# Fitting a helical minibinder to the loops of MIF

Protein loops pose an awkward chemical problem. Their exposed backbone groups and polar side chains are comfortable in water, so a binder that covers them must offer something in return. This site on macrophage migration inhibitory factor (MIF) from Pasteurellaceae mixes such groups with hydrophobic side chains and charges of both signs.

The target sequence: MAFILLKTNQPLSAEQENALQAQIGQAMGLIGQSADYLLLGLEGGQSLYLRGAKQPAALLQISIFGNDSHQGYAPFSQALTQIVSQTLAIPAANIYIKFDDLQSWAVAGRLMEK

The starting design, an 84-residue minibinder: SMSREEVERRLRKGMRRFLRALRAANKVAEDSDDTIELLEIHLRFNKALDRAYEAGNEEAFRRFKRVLRRLLRELDEFIRRKNQ

This is the structural model for those sequences.
């Protein structure tokens, strides 16, 4: 089960948002997760500074429940970097990704705990 | 004996098979009870996958296959109930 929040200092058009949600959803299988349980947040026009400058950049915050082995995180990171870089014209070097392995999660009012 | 790399390759194949079946089941889910039922099946799958990746050997893969077969039957039964 997953929540992904993408923050970027670039503006997001409706076309770009649709491309991101479709392609990120398709990539979820790399980490044994279904796009049907993905909540994806997209935030454009954010104040992000990289190496002291407001150059094109993005941060992906990825919260996962149910992948303690971290299987697939490496190829998933590569896929997400490529998707964001191509869709938003952001250099791959300016895309940061963090993973949080959740100990508890609630979906549809039901708490899931390890 | 099977190498860790070969085990992981076969685990990815099983993972793709499970996710395909889970997607089919989600297409017929109607309410929050259905959503929770399928989510719990997915969590049991992820737990089995995690154990198999950590052990990384042929015995772990065989255990994973038994769990996978069971969960695929549960997904099939779910779809059949919803199509009645």
């Amino acid at each position: 089960m997953a929540f992904i929040l993408l923050k970027t200092n670039q503006p997001l058009s409706a076309e770009q948002e649709n491309a991101l949600q479709a392609q990120i959803g398709q990539a979820m299988g790399l980490i044994g997760q279904s796009a049907d349980y993905l909540l994806l947040g997209l935030e454009g026009g954010q104040s992000l500074y990289l190496r002291g400058a407001k150059q094109p950049a993005a941060l992906l915050q990825i919260s996962i429940f149910g992948n303690d082995s971290h299987q697939g995180y490496a190829p998933f990171s590569q896929a997400l970097t490529q998707i964001v870089s191509q869709t938003l014209a952001i250099p791959a070097a300016n895309i940061y990704i963090k993973f949080d392995d959740l100990q508890s999660w609630a979906v549809a009012g039901r708490l899931m705990e390890k | 004996s099977m190498s860790r790399e070969e085990v992981e390759r076969r685990l990815r194949k099983g993972m793709r098979r499970f996710l395909r079946a889970l997607r089919a089941a989600n297409k017929v889910a109607e309410d929050s009870d259905d959503t929770i039922e399928l989510l719990e099946i997915h969590l049991r799958f992820n737990k089995a996958l995690d154990r198999a990746y950590e052990a990384g050997n042929e015995e772990a893969f065989r255990r994973f296959k038994r769990v996978l077969r069971r969960l695929l039957r549960e997904l099939d039964e779910f779809i059949r109930r919803k199509n009645q």

All structures and binding effects here are computed estimates, not measurements. Each step made one or more substitutions in the running best, whose first two helices faced MIF.

## Step 1: L39M+D50N

For the L39M+D50N variant, predicted affinity held about steady, so the starting design stayed. On binder helix 2, Met39 kept leucine's contacts with MIF's Met1, Tyr37 and Val107 but lost Met112. Binder Asn50 hydrogen-bonded to the target backbone at Gly66, where aspartate had used Asp68. The two effects may have been small or may have cancelled.

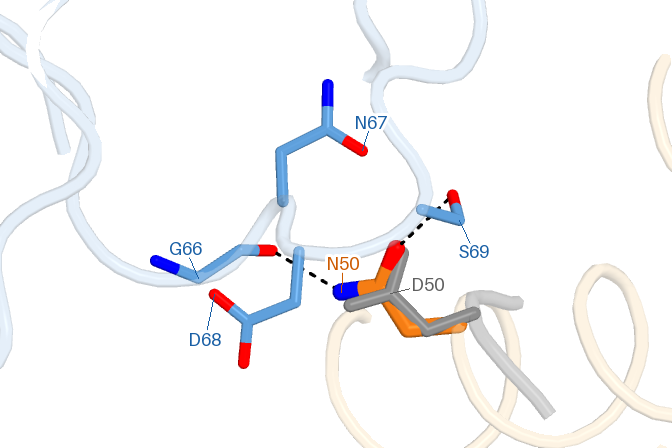
D50N beside MIF's Gly66 to Ser69, with the old side chain gray, the new one orange and target residues blue. These views use one predicted model apiece and draw its polar contacts as dashes; the description keeps to bonds found in a majority of the models.

## Step 2: E40R

The E40R variant showed essentially unchanged binding in the model and was not kept. Glu40, on binder helix 2, had no consistent partner. Arginine sat near MIF's likewise positive Arg110, a repulsion perhaps offset by new packing between binder Ile36 and target Val107.

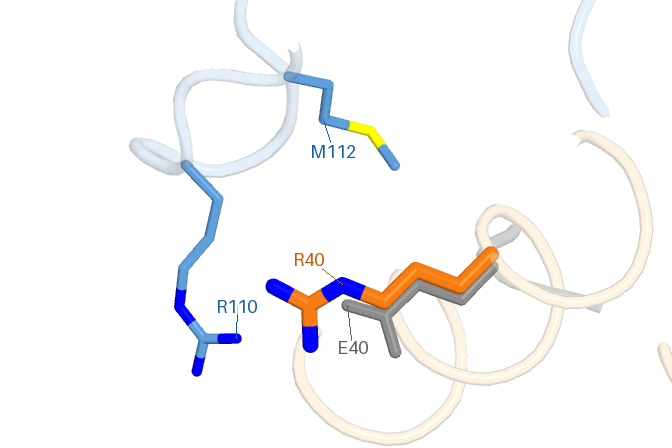
E40R near MIF's Arg110 and Met112.

## Step 3: M15I+L39A

M15I+L39A greatly improved predicted binding and became the running best. On binder helix 1, Ile15 lay against MIF's Gly32, as methionine had. Binder Ala39 gave up target Val107 and Met112 but kept Met1 and Tyr37, and the binder backbone at positions 35 and 39 gained hydrogen bonds to that tyrosine. A smaller side chain may have let helix 2 settle closer, though this step alone could not divide the credit.

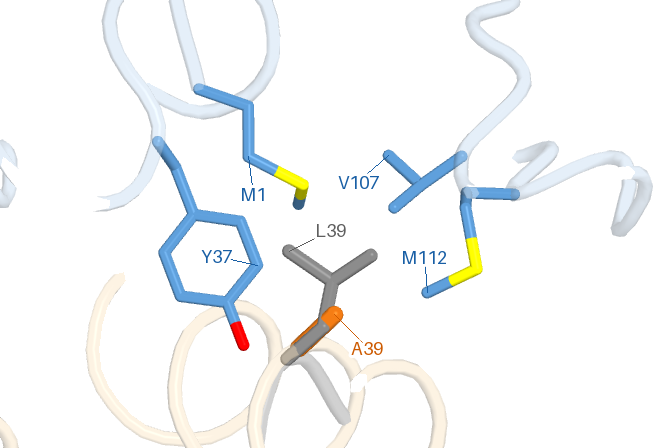
L39A among MIF's Met1, Tyr37, Val107 and Met112.

## Step 4: H42Q

Our calculations indicated that H42Q disfavored complex formation, and it was dropped. His42, on binder helix 2, had rested against MIF's Gln33 and Ser34. Glutamine offered a hydrogen bond to Gln33 instead, apparently a poor trade for the ring's packing.

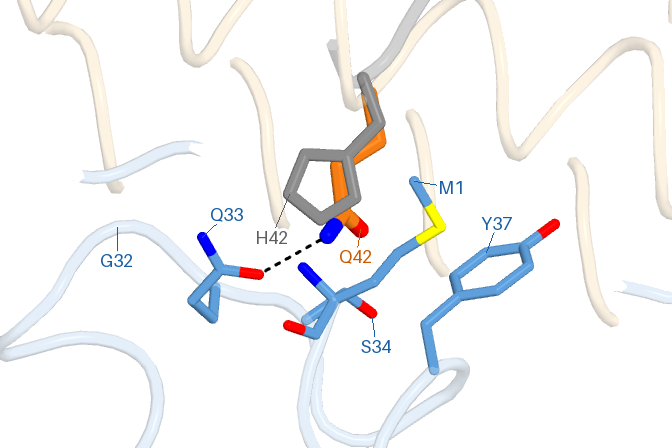
H42Q with MIF's Met1, Gln33, Ser34 and Tyr37.

## Step 5: L19T

After L19T, predicted affinity was far lower, so leucine stayed. Binder Leu19 had reached from helix 1 to MIF's Gln33 and Ser34. The variant could not be placed reliably, but shorter, more polar threonine probably covered that loop less well.

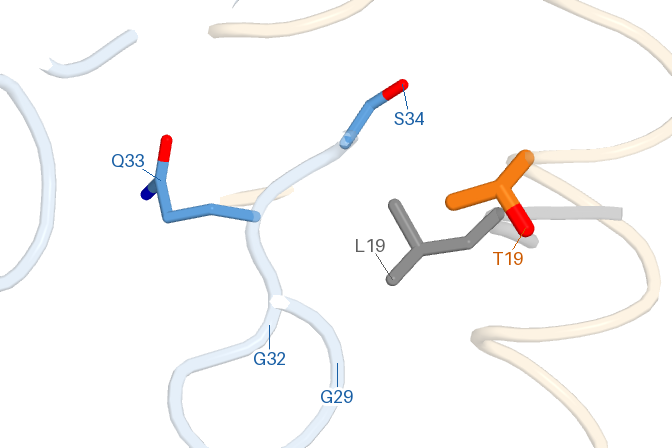
L19T near MIF's Gly32, Gln33 and Ser34.

## Step 6: H42I+F45S

The H42I+F45S variant was predicted to engage MIF far less strongly than the running best did, and was discarded. On binder helix 2, His42 had covered target Gln33 and Ser34, while Phe45 only grazed Gly32. No trustworthy bound arrangement emerged, and losing either ring could have been responsible.

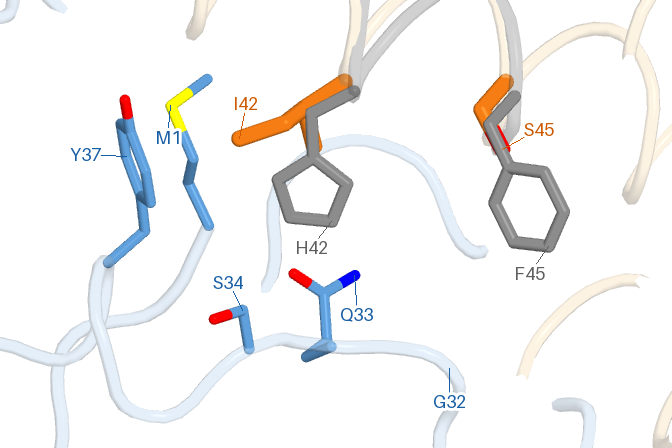
H42I+F45S facing MIF's Met1, Gly32 to Ser34, and Tyr37.

## Step 7: T35S

For the T35S variant, computed affinity declined, so threonine stayed. Both residues bonded to MIF's Tyr37 through the backbone of helix 2, and binder His42 even gained a hydrogen bond to target Gly32. The contacts did not explain the loss.

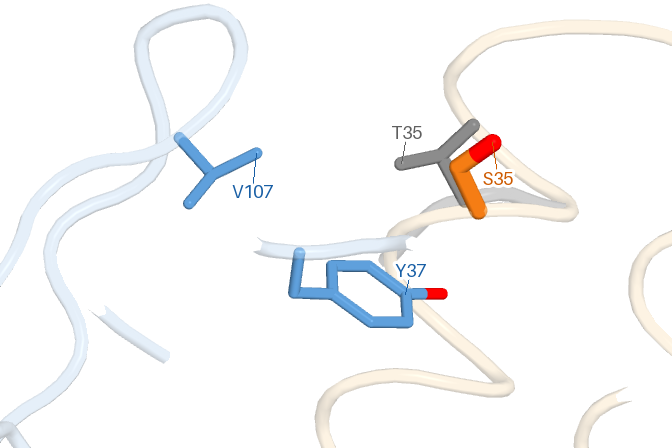
T35S beside MIF's Tyr37 and Val107.

## Step 8: D50T

The D50T variant showed reduced binding in the model and was set aside. Binder Asp50 had touched MIF's Asn67 and hydrogen-bonded to Asp68 and Ser69. Threonine merely leaned on Ser69, suggesting that its hydroxyl could not reach the same partners.

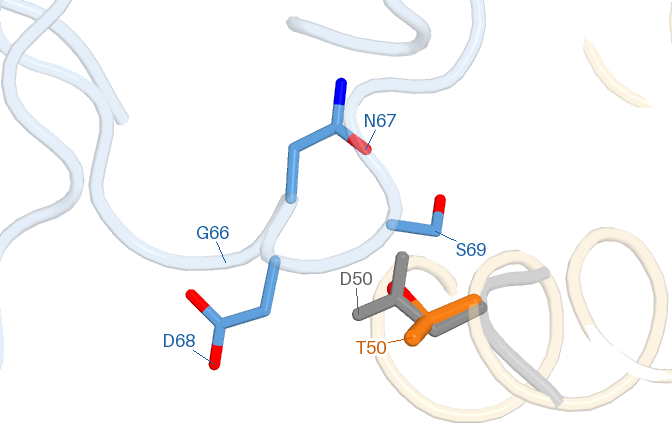
D50T against MIF's Gly66 to Ser69.

## Step 9: A39L

A39L weakened predicted binding, so alanine stayed. Restoring leucine recovered contacts with MIF's Val107 and Met112 and preserved the backbone bond to Tyr37, while binder Glu40 lost touch with target Met112. This reversal isolated a benefit of alanine, perhaps an easier fit, despite its fewer contacts.

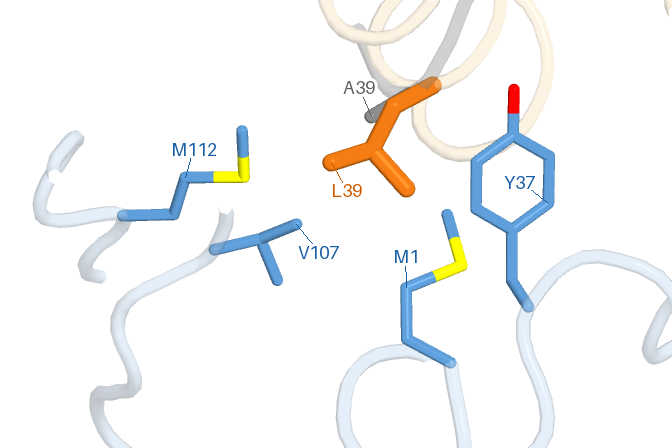
A39L among MIF's Met1, Tyr37, Val107 and Met112.

## Step 10: I15Y+L43D

Our calculations indicated that I15Y+L43D strongly disfavored complex formation, and the pair was dropped. Binder Ile15 had met MIF's Gly32, and binder Leu43, on helix 2, had met MIF's Phe65. With no dependable complex to inspect, crowding by tyrosine and burial of aspartate's charge both remained plausible causes.

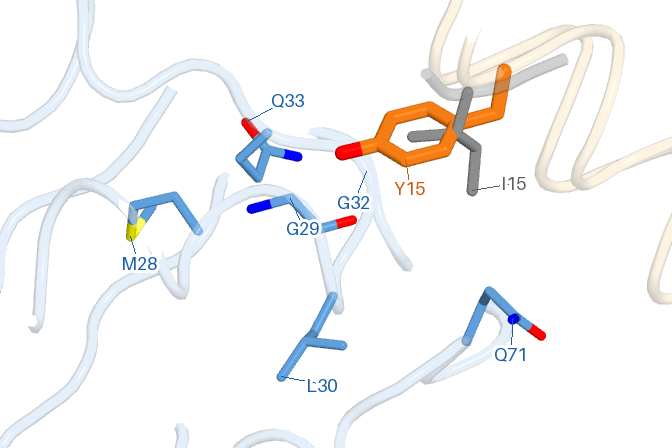
I15Y near MIF's Gly29, Gly32, Gln33 and Gln71.

## Step 11: S32F

After S32F, modelled affinity was much lower, so serine stayed. Ser32, on binder helix 2, had only brushed MIF's Ala108. Phenylalanine packed against it, and other contacts appeared elsewhere, leaving the large decline unexplained.

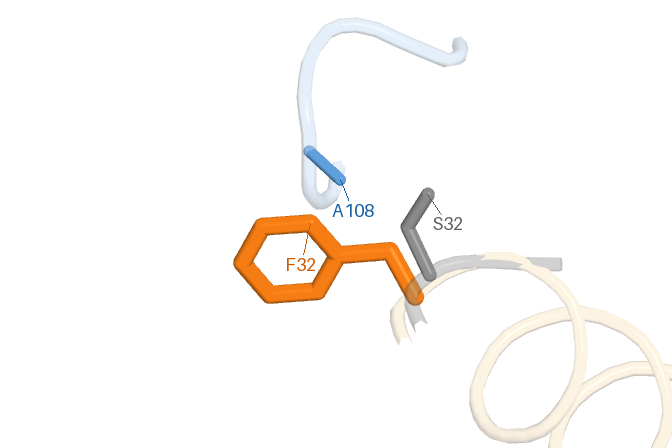
S32F beside MIF's Ala108.

## Step 12: N46D

In the model, the N46D variant engaged MIF less strongly than the running best did, and was not kept. Asn46, on binder helix 2, had hydrogen-bonded to the backbone of target Gly32, whereas aspartate bonded to Gln33. Several other contacts also disappeared. A carboxylate cannot donate a hydrogen bond as an amide can, which may explain the shift.

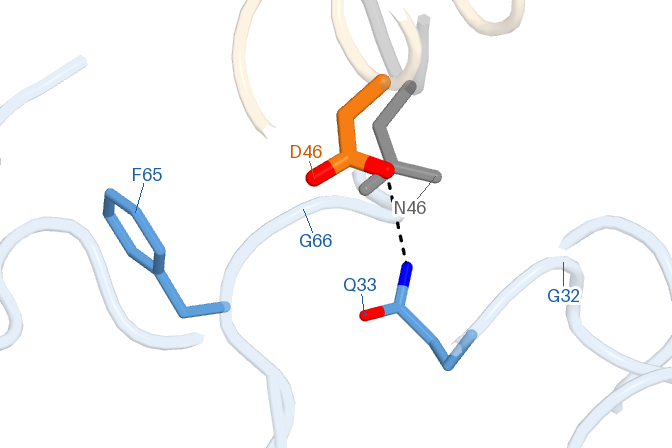
N46D with MIF's Gly32, Gln33, Phe65 and Gly66.

## Step 13: L49F

For the L49F variant, predicted affinity fell, so leucine stayed. Leu49, on binder helix 2, had skimmed MIF's Gly32 and Gln71. Phenylalanine pressed on Gln71, but binder Asp50 lost its bond to the backbone of target Ser69. The ring may have nudged its neighbor out of position.

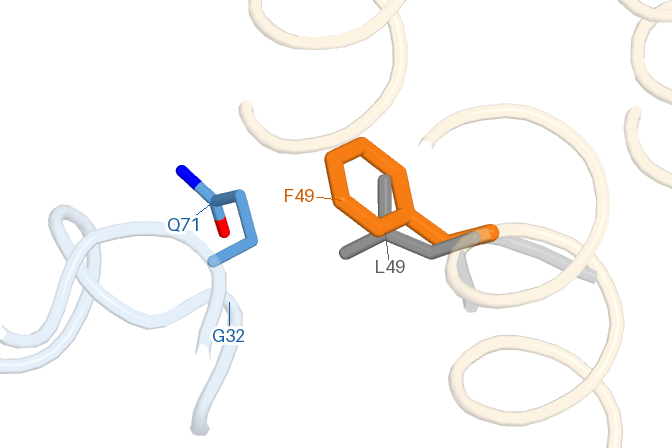
L49F near MIF's Gly32 and Gln71.

## Step 14: N26L

The N26L variant showed reduced computed binding and was discarded. On binder helix 1, leucine kept asparagine's packing against MIF's Asp36 and Tyr37 but lost the hydrogen bond to Tyr37. Its branched shape perhaps fitted too poorly to repay that loss.

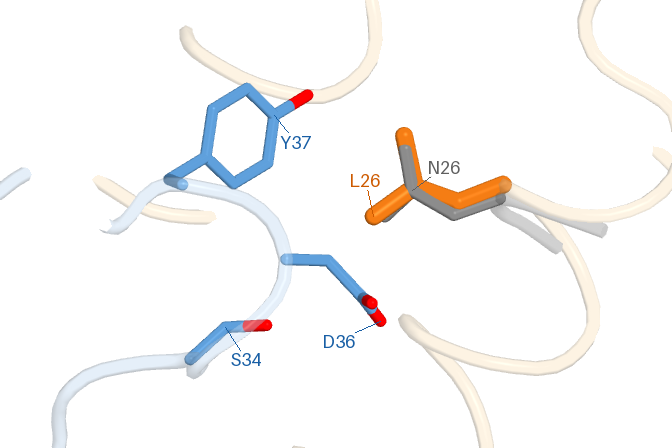
N26L beside MIF's Ser34, Asp36 and Tyr37.

## Step 15: D50R

D50R sharply weakened predicted binding and was dropped. A positive charge might seem a good match for MIF's Asp68, yet the variant had no convincing placement. Arginine was probably too long to reproduce aspartate's close hydrogen bonds with this loop.

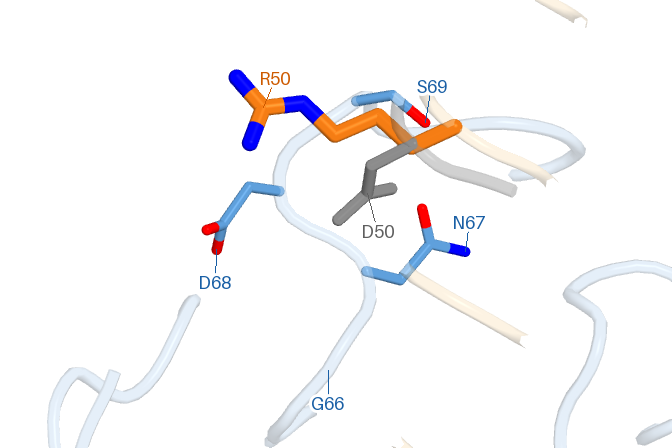
D50R with MIF's Gly66 to Ser69.

## Step 16: D50N

Our calculations indicated that D50N favored complex formation, making this variant the running best. Binder Asn50 kept a hydrogen bond to MIF's Ser69 and exchanged backbone bonds at Asp68 and Ser69 for one at Gly66. The amide presumably preserved aspartate's reach while removing repulsion from target Asp68. In step 1, L39M or the different background may have masked this benefit.

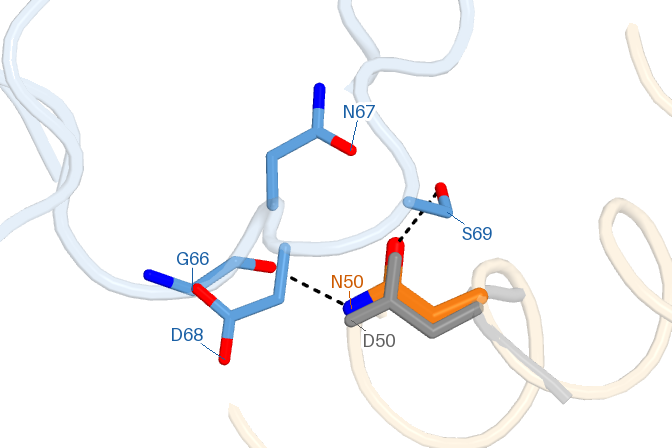
D50N against MIF's Gly66 to Ser69.

## Step 17: L19H

After L19H, expected affinity was far lower, so leucine stayed. Histidine retained contact with MIF's Gln33 and Ser34 and bonded to the Gly32 backbone. However, binder Asn46 lost its own bond there, and binder Leu43 left target Met1 and Met112. Like threonine, polar histidine seemed ill suited to leucine's packing role.

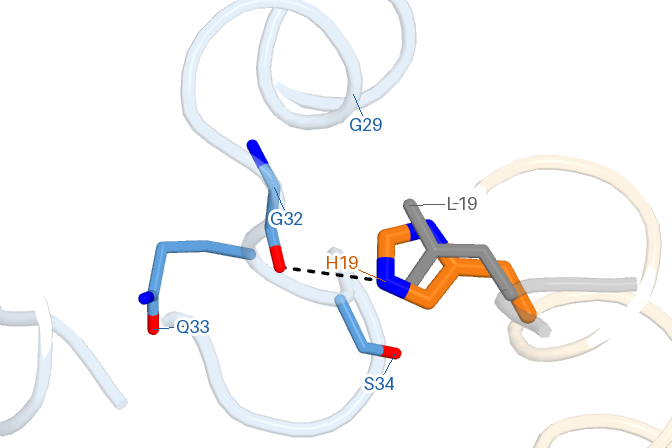
L19H near MIF's Gly32, Gln33 and Ser34.

## Step 18: N26M

The N26M variant was predicted to engage MIF more strongly than the running best did, and replaced it. Like leucine, methionine lay against target Asp36 and Tyr37 without asparagine's hydrogen bond. This time, binder Arg23 gained a salt bridge to MIF's Asp36, and binder His42 reached MIF's Met1. The flexible, unbranched chain may have allowed a better fit, although leucine was tested before D50N was adopted.

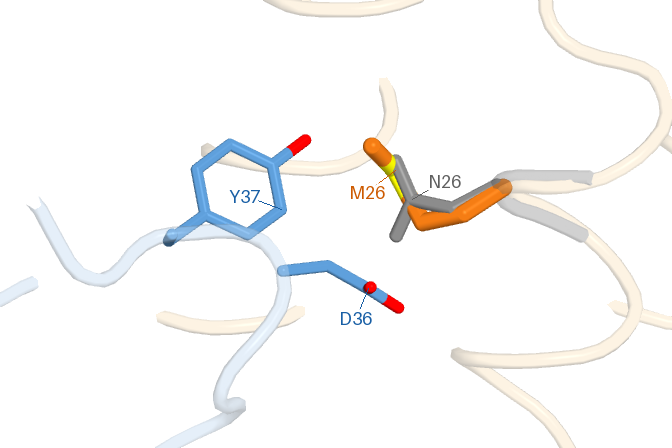
N26M beside MIF's Ser34, Asp36 and Tyr37.

## What MIF wants from a binder

The best design overall carried M15I+N26M+L39A+D50N and was predicted to bind far better than the start, with a confidently modelled interface.

Its sequence: SMSREEVERRLRKGIRRFLRALRAAMKVAEDSDDTIELAEIHLRFNKALNRAYEAGNEEAFRRFKRVLRRLLRELDEFIRRKNQ

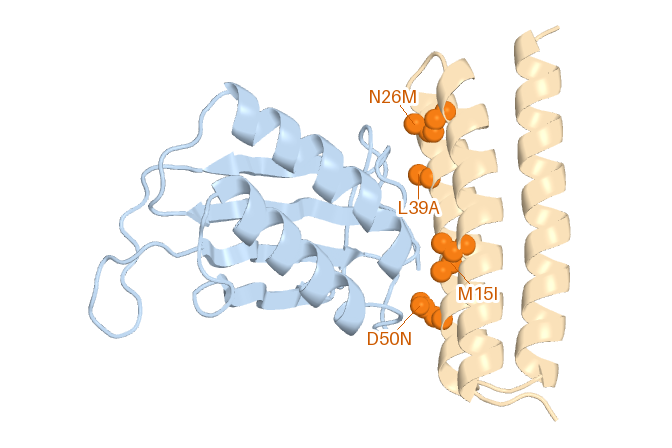
The final complex, with MIF pale blue, the binder pale orange and the side chains that differ from the start as orange spheres.

On binder helix 1, the predictions favored hydrophobic cover for MIF's loop from Gly32 to Tyr37, with leucine at 19 and flexible methionine at 26. Binder Arg23 added a salt bridge to target Asp36. Binder Ile15 also touched this loop, though its contribution was never isolated.

On binder helix 2, they favored small alanine at 39 and threonine at 35, where the backbone bonded to MIF's Tyr37, and a histidine ring at 42. Neutral amides suited positions 46 and 50, both of which bonded to the target's loop backbone. Binder Leu43, never varied alone, covered MIF's hydrophobic Met1, Phe65 and Met112.

The predictions argued against polar replacements at binder position 19, leucine at 26 or 39, phenylalanine at 32 or 49, aspartate at 46, and threonine or either charge at 50. Several variants gained contacts and still fared worse, so side-chain shape and suitable hydrogen-bond partners appeared to be better guides than added contact alone.